Residue substitutions in a nanobody modelled against glutamate-ammonia-ligase adenylyltransferase

The target is glutamate-ammonia-ligase adenylyltransferase from Enterobacteriaceae, an enzyme that regulates glutamine synthetase by adding and removing AMP; the sequence used here may be only one domain of it. The binder is a nanobody, a single antibody domain that usually contacts its target through three loops, CDR1, CDR2 and CDR3. Everything below, structures and binding effects alike, was computed: none of these proteins was made or tested in the laboratory.

Target sequence: MLAFSDFVQESISANPDWLAELENAPPQADEWRHYAGWLQTALEDVADEATLMRVLRQFRRRVMVRIAWAQALELVSEESTLQQLSELAQTLIVAARDWLYAACCKEWGTPCSEEGVPQPLLILGMGKLGGCELKLLLRH
Starting nanobody: QVQLVESGGGLVRTGGSLRLSCAASGSGLSPLITKWYRQAPGLQREWIATILPFGFPVYASSVEGRFTGSRENEETVYLYLNNLEPEDTAVYYCEVIGGDNFESYWGQGTQVTVSS

This is the structural model for those sequences.
Amino acid sequence: MLAFSDFVQESISANPDWLAELENAPPQADEWRHYAGWLQTALEDVADEATLMRVLRQFRRRVMVRIAWAQALELVSEESTLQQLSELAQTLIVAARDWLYAACCKEWGTPCSEEGVPQPLLILGMGKLGGCELKLLLRH
Amino acid sequence: QVQLVESGGGLVRTGGSLRLSCAASGSGLSPLITKWYRQAPGLQREWIATILPFGFPVYASSVEGRFTGSRENEETVYLYLNNLEPEDTAVYYCEVIGGDNFESYWGQGTQVTVSS
């Protein structure tokens, strides 16, 4: 199993069960169409930011392993690999934005609901150590 | 038609362990997402875990580190309950979400009782 990238090999070494999962449910070329639904379902019941960040990090890592496995075994084209990476990144950003926005509106009340937070602001806030609570605090 | 069977509940002493099983069958179910919930008398139903199709588990903070979810195969998911306490006493339910439409199906529940 030396066709794997260093990333995949390290991940499987730390998590031996992941190899069996890859072999039993091999990555499909159109699997990226499910990322949003899967992640939304996983986050539907998440109520705190610490759990959100853990789920996002773990989801990214598990999907990255699947993408890298498929590429290393030449199961998908380079173009398909790039599409899957792009779709994964977009899915994670949108999920974080939507969850944090909803959490900010619940925690800080009406201002978030009434104004609507611009997407560039939410992304900037997330990049500064966990998102919009830092930006909201600075504005108050 | 989706058939959903939960099992593995029972009576156990504090500190004990149980393995719950959620088995689903029926056309159009793959890929499957399985969620676990519990409901104690007089309380609202509480989400405790989600297992994605490729076996990726997500846990509520209340059970992280004590409960472990795993996918045995396309039909069957296990939830291992360790270091059980009386507060874990509840009816445990699985919800299976499948197909491209994300249709939801519920089991009838299995009782877990933790005695001191």
């Amino acid at each position: 199993m030396l066709a794997f990238s260093d990333f995949v090999q390290e991940s499987i070494s730390a998590n031996p069960d992941w190899l069996a999962e890859l072999e039993n449910a091999p990555p499909q070329a159109d699997e990226w169409r499910h990322y949003a639904g899967w992640l939304q379902t996983a986050l539907e019941d998440v109520a705190d930011e610490a759990t959100l960040m853990r789920v996002l990090r773990q989801f990214r890592r598990r999907v990255m392993v699947r993408i890298a496995w498929a590429q290393a075994l030449e199961l998908v084209s380079e173009e398909s690999t790039l599409q899957q990476l792009s779709e994964l990144a977009q899915t994670l950003i949108v999920a974080a934005r939507d969850w944090l926005y909803a959490a900010c509106c619940k925690e800080w009340g009406t201002p978030c609901s009434e104004e609507g937070v611009p997407q560039p602001l939410l992304i900037l806030g997330m990049g500064k150590l966990g998102g919009c609570e830092l930006k909201l605090l600075l504005r108050h | 038609q989706v058939q959903l069977v939960e099992s593995g509940g029972g009576l156990v002493r504090t500190g004990g362990s149980l393995r719950l099983s959620c088995a689903a069958s029926g056309s159009g179910l793959s890929p499957l997402i399985t969620k676990w919930y519990r409901q104690a008398p007089g309380l609202q139903r509480e989400w405790i875990a989600t297992i994605l199709p490729f076996g990726f588990p997500v846990y509520a903070s209340s059970v992280e580190g004590r409960f472990t979810g795993s996918r045995e195969n396309e039909e069957t998911v296990y939830l291992y309950l360790n270091n059980l306490e009386p507060e874990d006493t509840a009816v445990y339910y699985c919800e299976v979400i499948g197909g491209d439409n994300f249709e939801s199906y519920w089991g009838q529940g299995t009782q877990v009782t933790v005695s001191s």

Residues are numbered sequentially along each chain as shown, not by an antibody scheme. In the starting model, the nanobody sat across two helices of the target and the loop near Asp45. From CDR1, Pro31 and Ile33 lay against the target's Trp38, and Lys35 formed a salt bridge with Glu44 and Asp45. CDR2 supplied Leu52, against Trp38 and Phe59; Pro53, also against Trp38; Phe54, against Trp38, Arg62 and Arg66; Phe56, against Gln58, Phe59 and Arg62; and Val58, against Val55. The backbone of Phe54 also hydrogen-bonded to Arg62. Among framework residues, Trp47 touched Asp45, Ser61 hydrogen-bonded to Thr51, and Glu64 paired with Arg54. CDR3 contributed Phe102, against Gly37. This design was the first template.

1. The first step combined P31N in CDR1 with P57T in CDR2. The pair is predicted to bind more tightly than the starting design, and it became the new template. Pro31 had rested on the target's Trp38, whereas Asn31 only grazed His34 and Trp38. Pro57 had been at the fringe of Gln58 and Arg62, and Thr57 kept no lasting contact. The listed contacts therefore shrank while predicted binding improved, so they do not explain the gain, nor can it be assigned to either substitution.

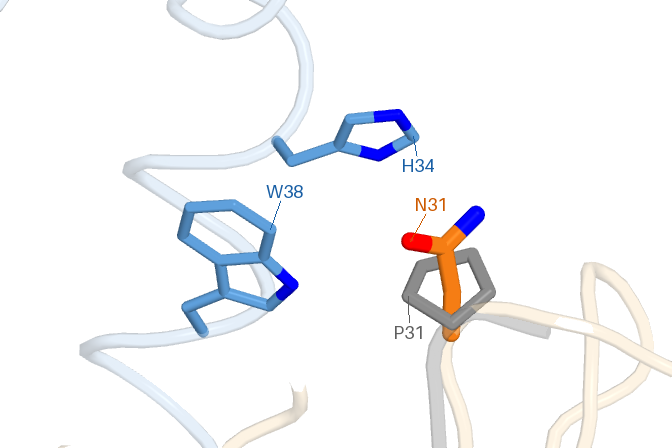
Close-up of P31N, with the old side chain in gray, the new one in orange and the target's His34 and Trp38 in blue. Each close-up shows one of several predicted models, with close polar atoms joined by dashes; the text goes by what most predictions agree on, which may be fewer bonds.

2. Next came L52Q/G55A, both in CDR2. Predicted binding was far weaker, and the template was kept. Leu52 had lain against the target's Trp38 and Phe59, while Gly55 was just within reach of Glu21 and Arg62. The model of the variant was too uncertain for its new contacts to be read. One likely factor is that glutamine put a polar group where leucine had met two aromatic rings, although G55A may also have contributed.

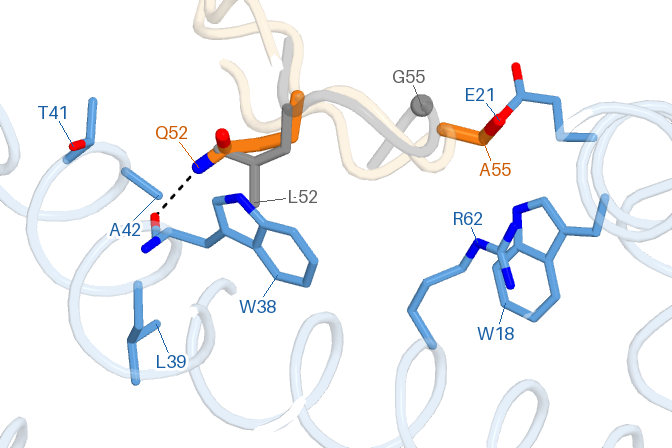
Close-up of L52Q/G55A, with the target's Trp18, Glu21, Trp38, Leu39, Thr41, Ala42 and Arg62.

3. This step placed two larger side chains in CDR2, T50Y/G55N. The calculation disfavored them, and the template did not change. Thr50 had sat at the margin of Thr41, Ala42 and Asp45; Tyr50 lay against Thr41 and Ala42, and its side chain hydrogen-bonded to the backbone of Trp38. Asn55 hydrogen-bonded to Glu21, and the binder's Tyr37 gained a hydrogen bond to Asp45. These additions do not explain the weaker result. The step is a reminder that new contacts need not mean better predicted binding.

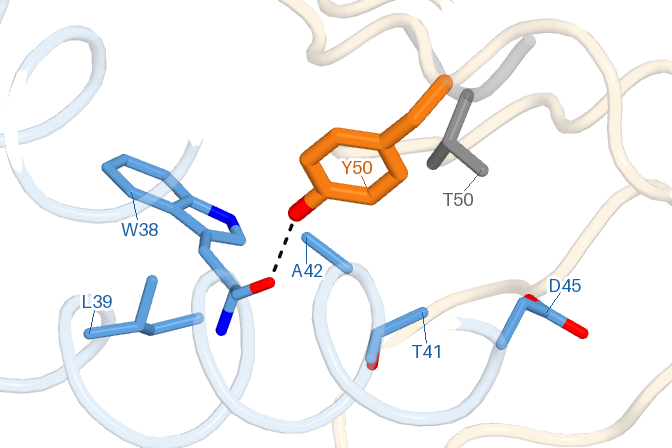
Close-up of T50Y, with the target's Trp38, Leu39, Thr41, Ala42 and Asp45.

4. N31Y in CDR1 was joined by I97V in CDR3. The modelled interaction was essentially unchanged, so the template stayed in place. Tyr31 made fuller contact with the target's His34 and Trp38 than Asn31 had. Ile97 had only skimmed Thr41, and the smaller Val97 lost even that. Aromatic surface at position 31 may have made up for the lost polar group, but the paired change prevents a clean test.

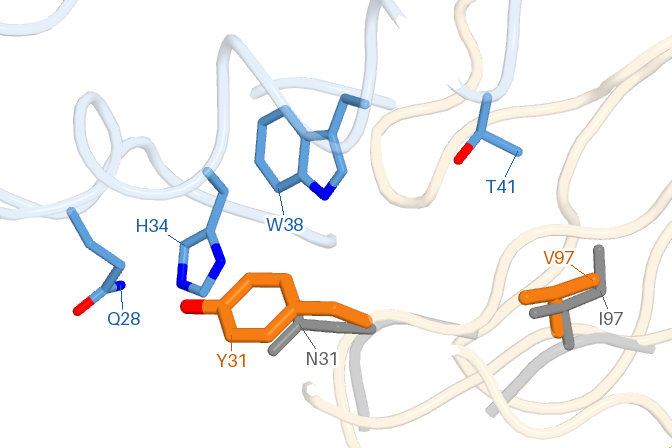
Close-up of N31Y/I97V, with the target's Gln28, His34, Trp38 and Thr41.

5. Two CDR2 residues changed in F56Y/Y59Q. Predicted binding held level, and the template was retained. Tyr56 still lay against the target's Gln58 and Arg62, though its contact with Phe59 was gone. Tyr59 had been marginal to Arg54, and Gln59 had no stable partner. Elsewhere, Asn31 gained a hydrogen bond to His34, while Glu64 lost its salt bridge with Arg54. Tyrosine probably served at position 56 because it kept the aromatic ring.

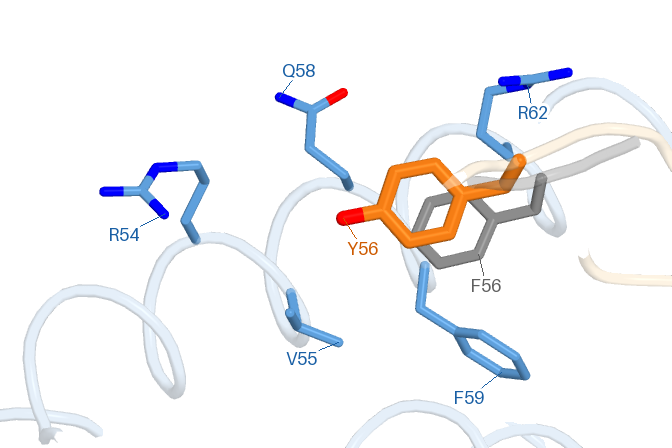
Close-up of F56Y, with the target's Arg54, Val55, Gln58, Phe59 and Arg62.

6. Y59R in CDR2 was tested together with F102M in CDR3. The calculation saw no real difference, and the template remained the same. The backbone of Arg59, not its charged side chain, hydrogen-bonded to the target's Arg54. In this template Phe102 was only close to Thr41, and Met102 was placed similarly. Methionine is also hydrophobic, which may be why it was tolerated there.

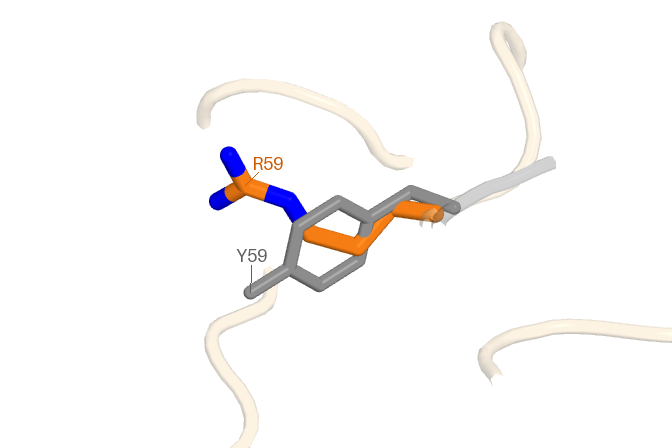
Close-up of Y59R, with no target residue close enough to be drawn.

7. L52T/F56A trimmed two hydrophobic side chains in CDR2. The pair is predicted to bind much more weakly, and the template was not replaced. Leu52 had covered the target's Trp38 and Phe59; Phe56 had covered Gln58, Phe59 and Arg62. No trustworthy arrangement emerged for the variant. The likely cost is lost hydrophobic surface, with both residues facing Phe59, but the two losses cannot be separated.

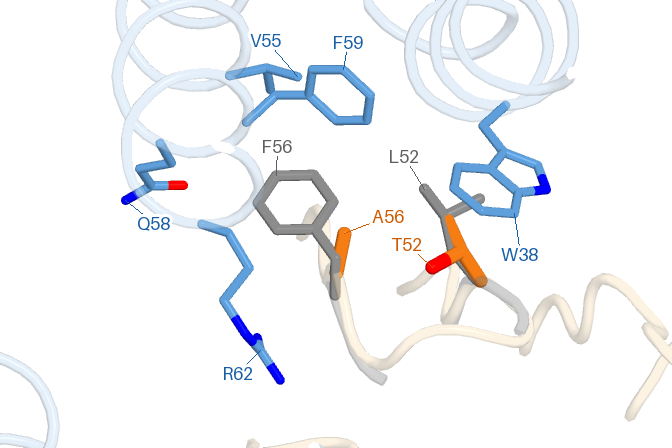
Close-up of F56A/L52T, with the variant laid onto the earlier design's pose and the target's Trp38, Val55, Gln58, Phe59 and Arg62.

8. In CDR3, a glycine pair was replaced through G98L/G99A. The modelled interaction got stronger, and this variant became the new template. Neither glycine had touched the target consistently. Leu98 still did not, and Ala99 came only near Trp38. The clearer change was in CDR1, where Asn31 now hydrogen-bonded to His34 and Trp38 and lay against His34. The benefit may therefore be indirect, with less flexible residues in CDR3 favoring a better-placed Asn31.

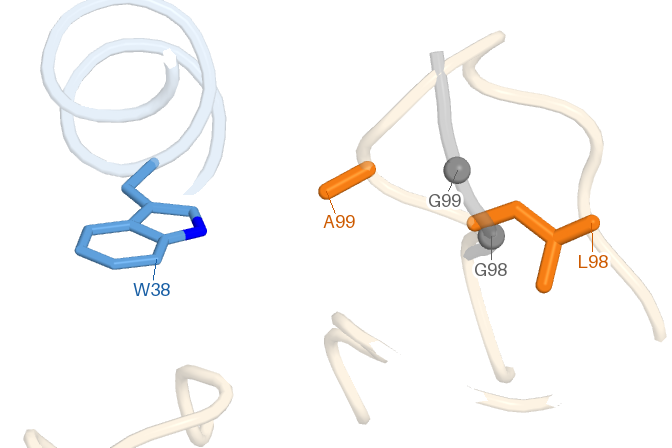
Close-up of G99A/G98L, with the old binder laid onto the new pose and the target's Trp38.

9. L52A/V58I altered two hydrophobic positions in CDR2. Predicted binding fell sharply, and the template was unchanged. Leu52 had contacted the target's Trp38 and Phe59, and Val58 had contacted Val55. The variant's placement was unreliable, so its contacts offer no guide. Alanine is much smaller than leucine and probably left part of the aromatic surface uncovered; the effect of the slightly larger Ile58 is unresolved.

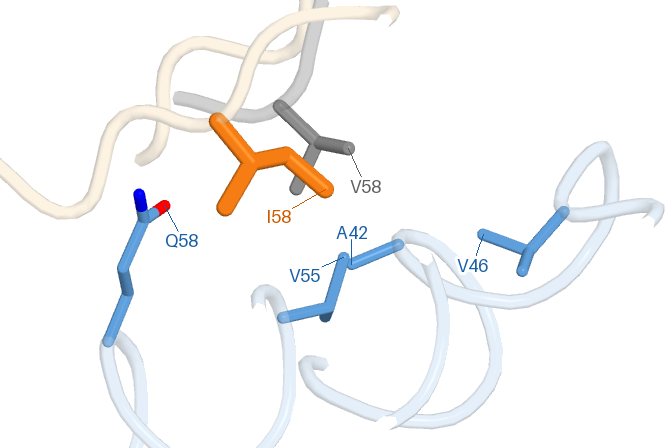
Close-up of V58I, with the target's Ala42, Val46, Val55 and Gln58.

10. F54L in CDR2 was paired with F102N in CDR3. The result was weaker predicted binding, and the template was kept. Leu54 stayed against the target's Trp38 but lost Arg62 and Arg66, while Asn102 lost the contact Phe102 had made with Gly37. Asn31 also lost its hydrogen bond to His34. Lys35 gained a hydrogen bond to the backbone of Thr41, evidently without compensating. Leucine's smaller, non-aromatic side chain plausibly covered less of the site, though F102N may share the blame.

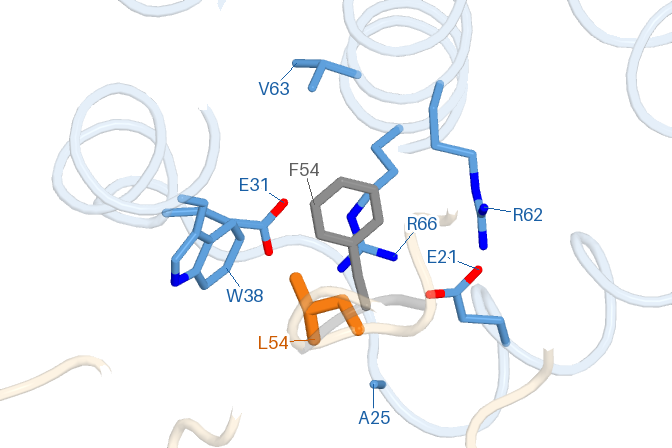
Close-up of F54L, with the target's Glu21, Ala25, Glu31, Trp38, Arg62, Val63 and Arg66.

11. N31T in CDR1 was combined with F102S in CDR3. The calculation disfavored this pair, leaving the template as before. Thr31 made none of Asn31's hydrogen bonds to the target's His34 and Trp38, and Ser102 no longer met Gly37. Phe56 also lost its contact with Val55. Threonine may be too short to replace asparagine here, but the simultaneous loss of Phe102 keeps that tentative.

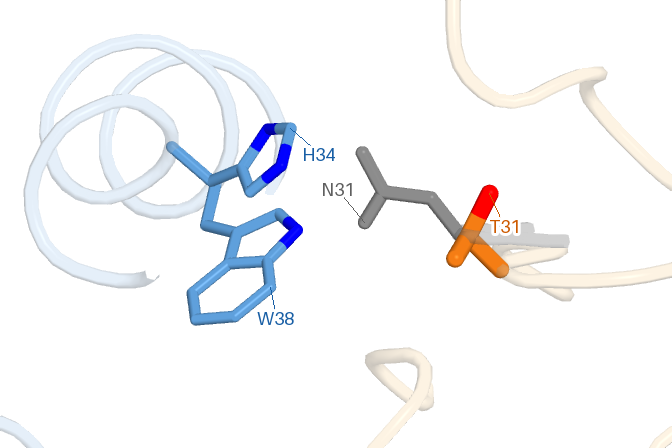
Close-up of N31T, with the target's His34 and Trp38.

12. L52I/G55F kept one CDR2 side chain hydrophobic and greatly enlarged its neighbor. Predicted binding was much weaker, and the template stood. Ile52 still touched the target's Trp38 but not Phe59. Phe55 gained broad contact with Trp38, Arg62, Val63 and Arg66, plus a backbone hydrogen bond to Arg62. Meanwhile, Asn31 lost its contacts with His34 and Trp38. The bulky Phe55 may have disturbed the fit elsewhere, since its own contacts were plentiful.

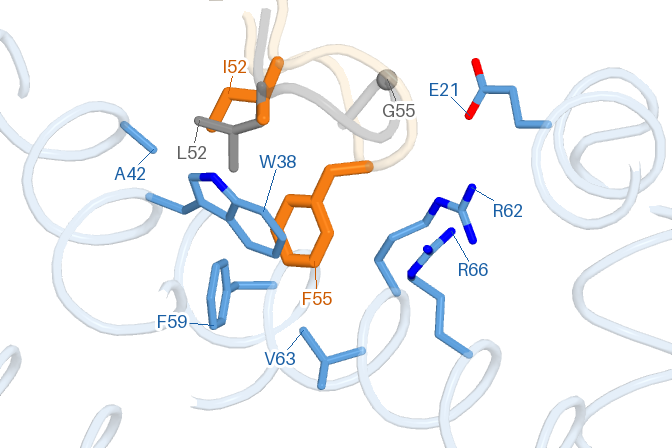
Close-up of G55F/L52I, with the target's Glu21, Trp38, Ala42, Phe59, Arg62, Val63 and Arg66.

13. Neighboring CDR2 residues changed in F54H/G55S. The modelled interaction became far weaker, and the template carried on. Phe54 had spanned the target's Trp38, Arg62 and Arg66, with Gly55 near Glu21 and Arg62. The variant could not be placed dependably. Histidine has a smaller, more polar ring than phenylalanine, which probably suits Trp38 less well; the share due to Ser55 is unknown.

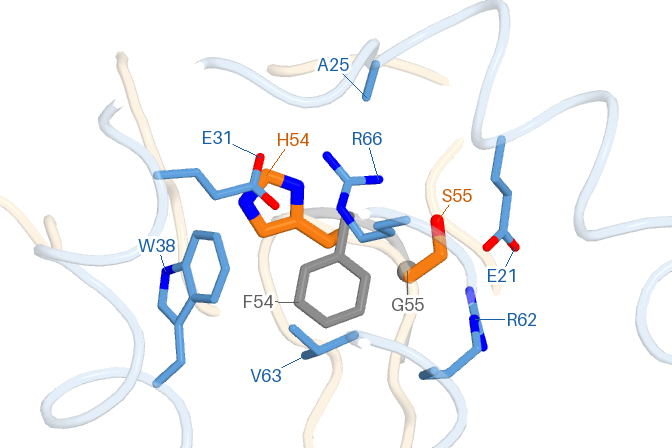
Close-up of F54H/G55S, with the variant laid onto the earlier design's pose and the target's Glu21, Ala25, Glu31, Trp38, Arg62, Val63 and Arg66.

14. L52D/F54D introduced two acidic residues into CDR2. This variant was strongly disfavored by the calculation, and the template was retained. Leu52 had met the target's Trp38 and Phe59, while Phe54 had met Trp38, Arg62 and Arg66. The new interface could not be modelled with confidence. Although acids might seem suited to the arginines, the likely penalty is replacing hydrophobic contact with Trp38 and Phe59 by charge.

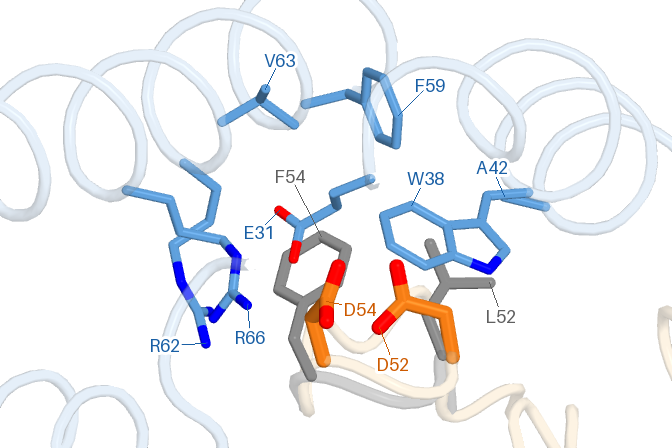
Close-up of F54D/L52D, with the variant laid onto the earlier design's pose and the target's Glu31, Trp38, Ala42, Phe59, Arg62, Val63 and Arg66.

15. F54H returned in CDR2, this time with F56M. The pair is predicted to bind far more weakly, so the template was not displaced. Phe54 had contacted the target's Trp38, Arg62 and Arg66; Phe56 had contacted Val55, Gln58, Phe59 and Arg62. Again, no dependable interface was available to compare. Both substitutions removed a phenylalanine, and that shared loss of aromatic surface is a reasonable, though unproven, explanation.

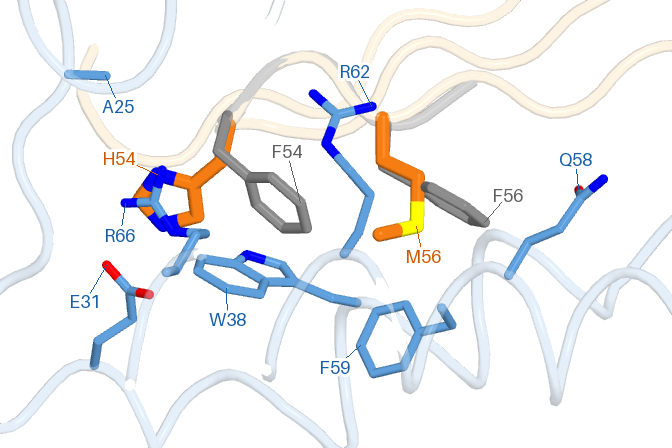
Close-up of F54H/F56M, with the variant laid onto the earlier design's pose and the target's Ala25, Glu31, Trp38, Gln58, Phe59, Arg62 and Arg66.

The best design overall was the template from step 8, which carries P31N/P57T/G98L/G99A and is predicted to bind more tightly than the starting nanobody.

Final nanobody: QVQLVESGGGLVRTGGSLRLSCAASGSGLSNLITKWYRQAPGLQREWIATILPFGFTVYASSVEGRFTGSRENEETVYLYLNNLEPEDTAVYYCEVILADNFESYWGQGTQVTVSS

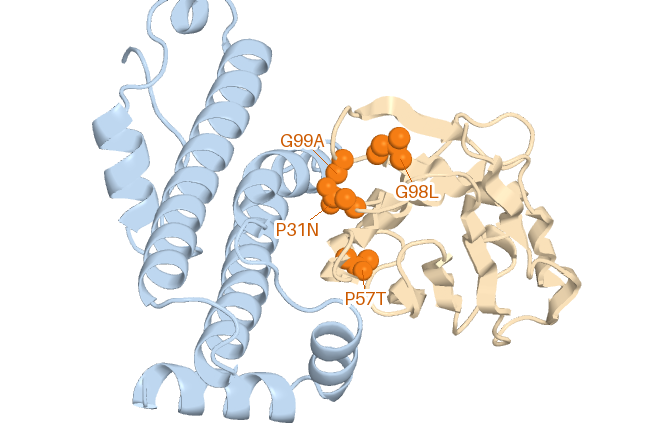
The whole final complex, with the target in pale blue, the binder in pale orange and the side chains that differ from the start as orange spheres.

What this target appears to want is a hydrophobic, largely aromatic CDR2 surface laid over Trp38, Phe59 and the neighboring arginines. The predictions favor leucine at position 52: every replacement tried, whether polar, small, acidic or the similar isoleucine, came with a large loss, though always alongside another change. They also favor phenylalanine at 54, where leucine, histidine and aspartate all accompanied weaker results. At 56 an aromatic ring looks best, since tyrosine held level while alanine and methionine appeared in much weaker pairs.

Glycine is the safest choice at 55, because alanine, asparagine, phenylalanine and serine all occurred in losing pairs, but none was tested alone. At 31, asparagine or tyrosine can engage His34 and Trp38, while threonine looks less suitable. Position 102 seems to prefer a hydrophobic residue, as methionine was tolerated and asparagine and serine came with losses. Position 59 is more permissive. Leucine and alanine at 98 and 99 were favored as a pair, despite little direct contact.

Lys35, facing Glu44 and Asp45, and Glu64, facing Arg54, provide matching charges at the edges; neither was varied, so keeping them is a cautious choice rather than a tested rule. Above all, the predictions favor preserving the central hydrophobic contacts over adding new ones around them.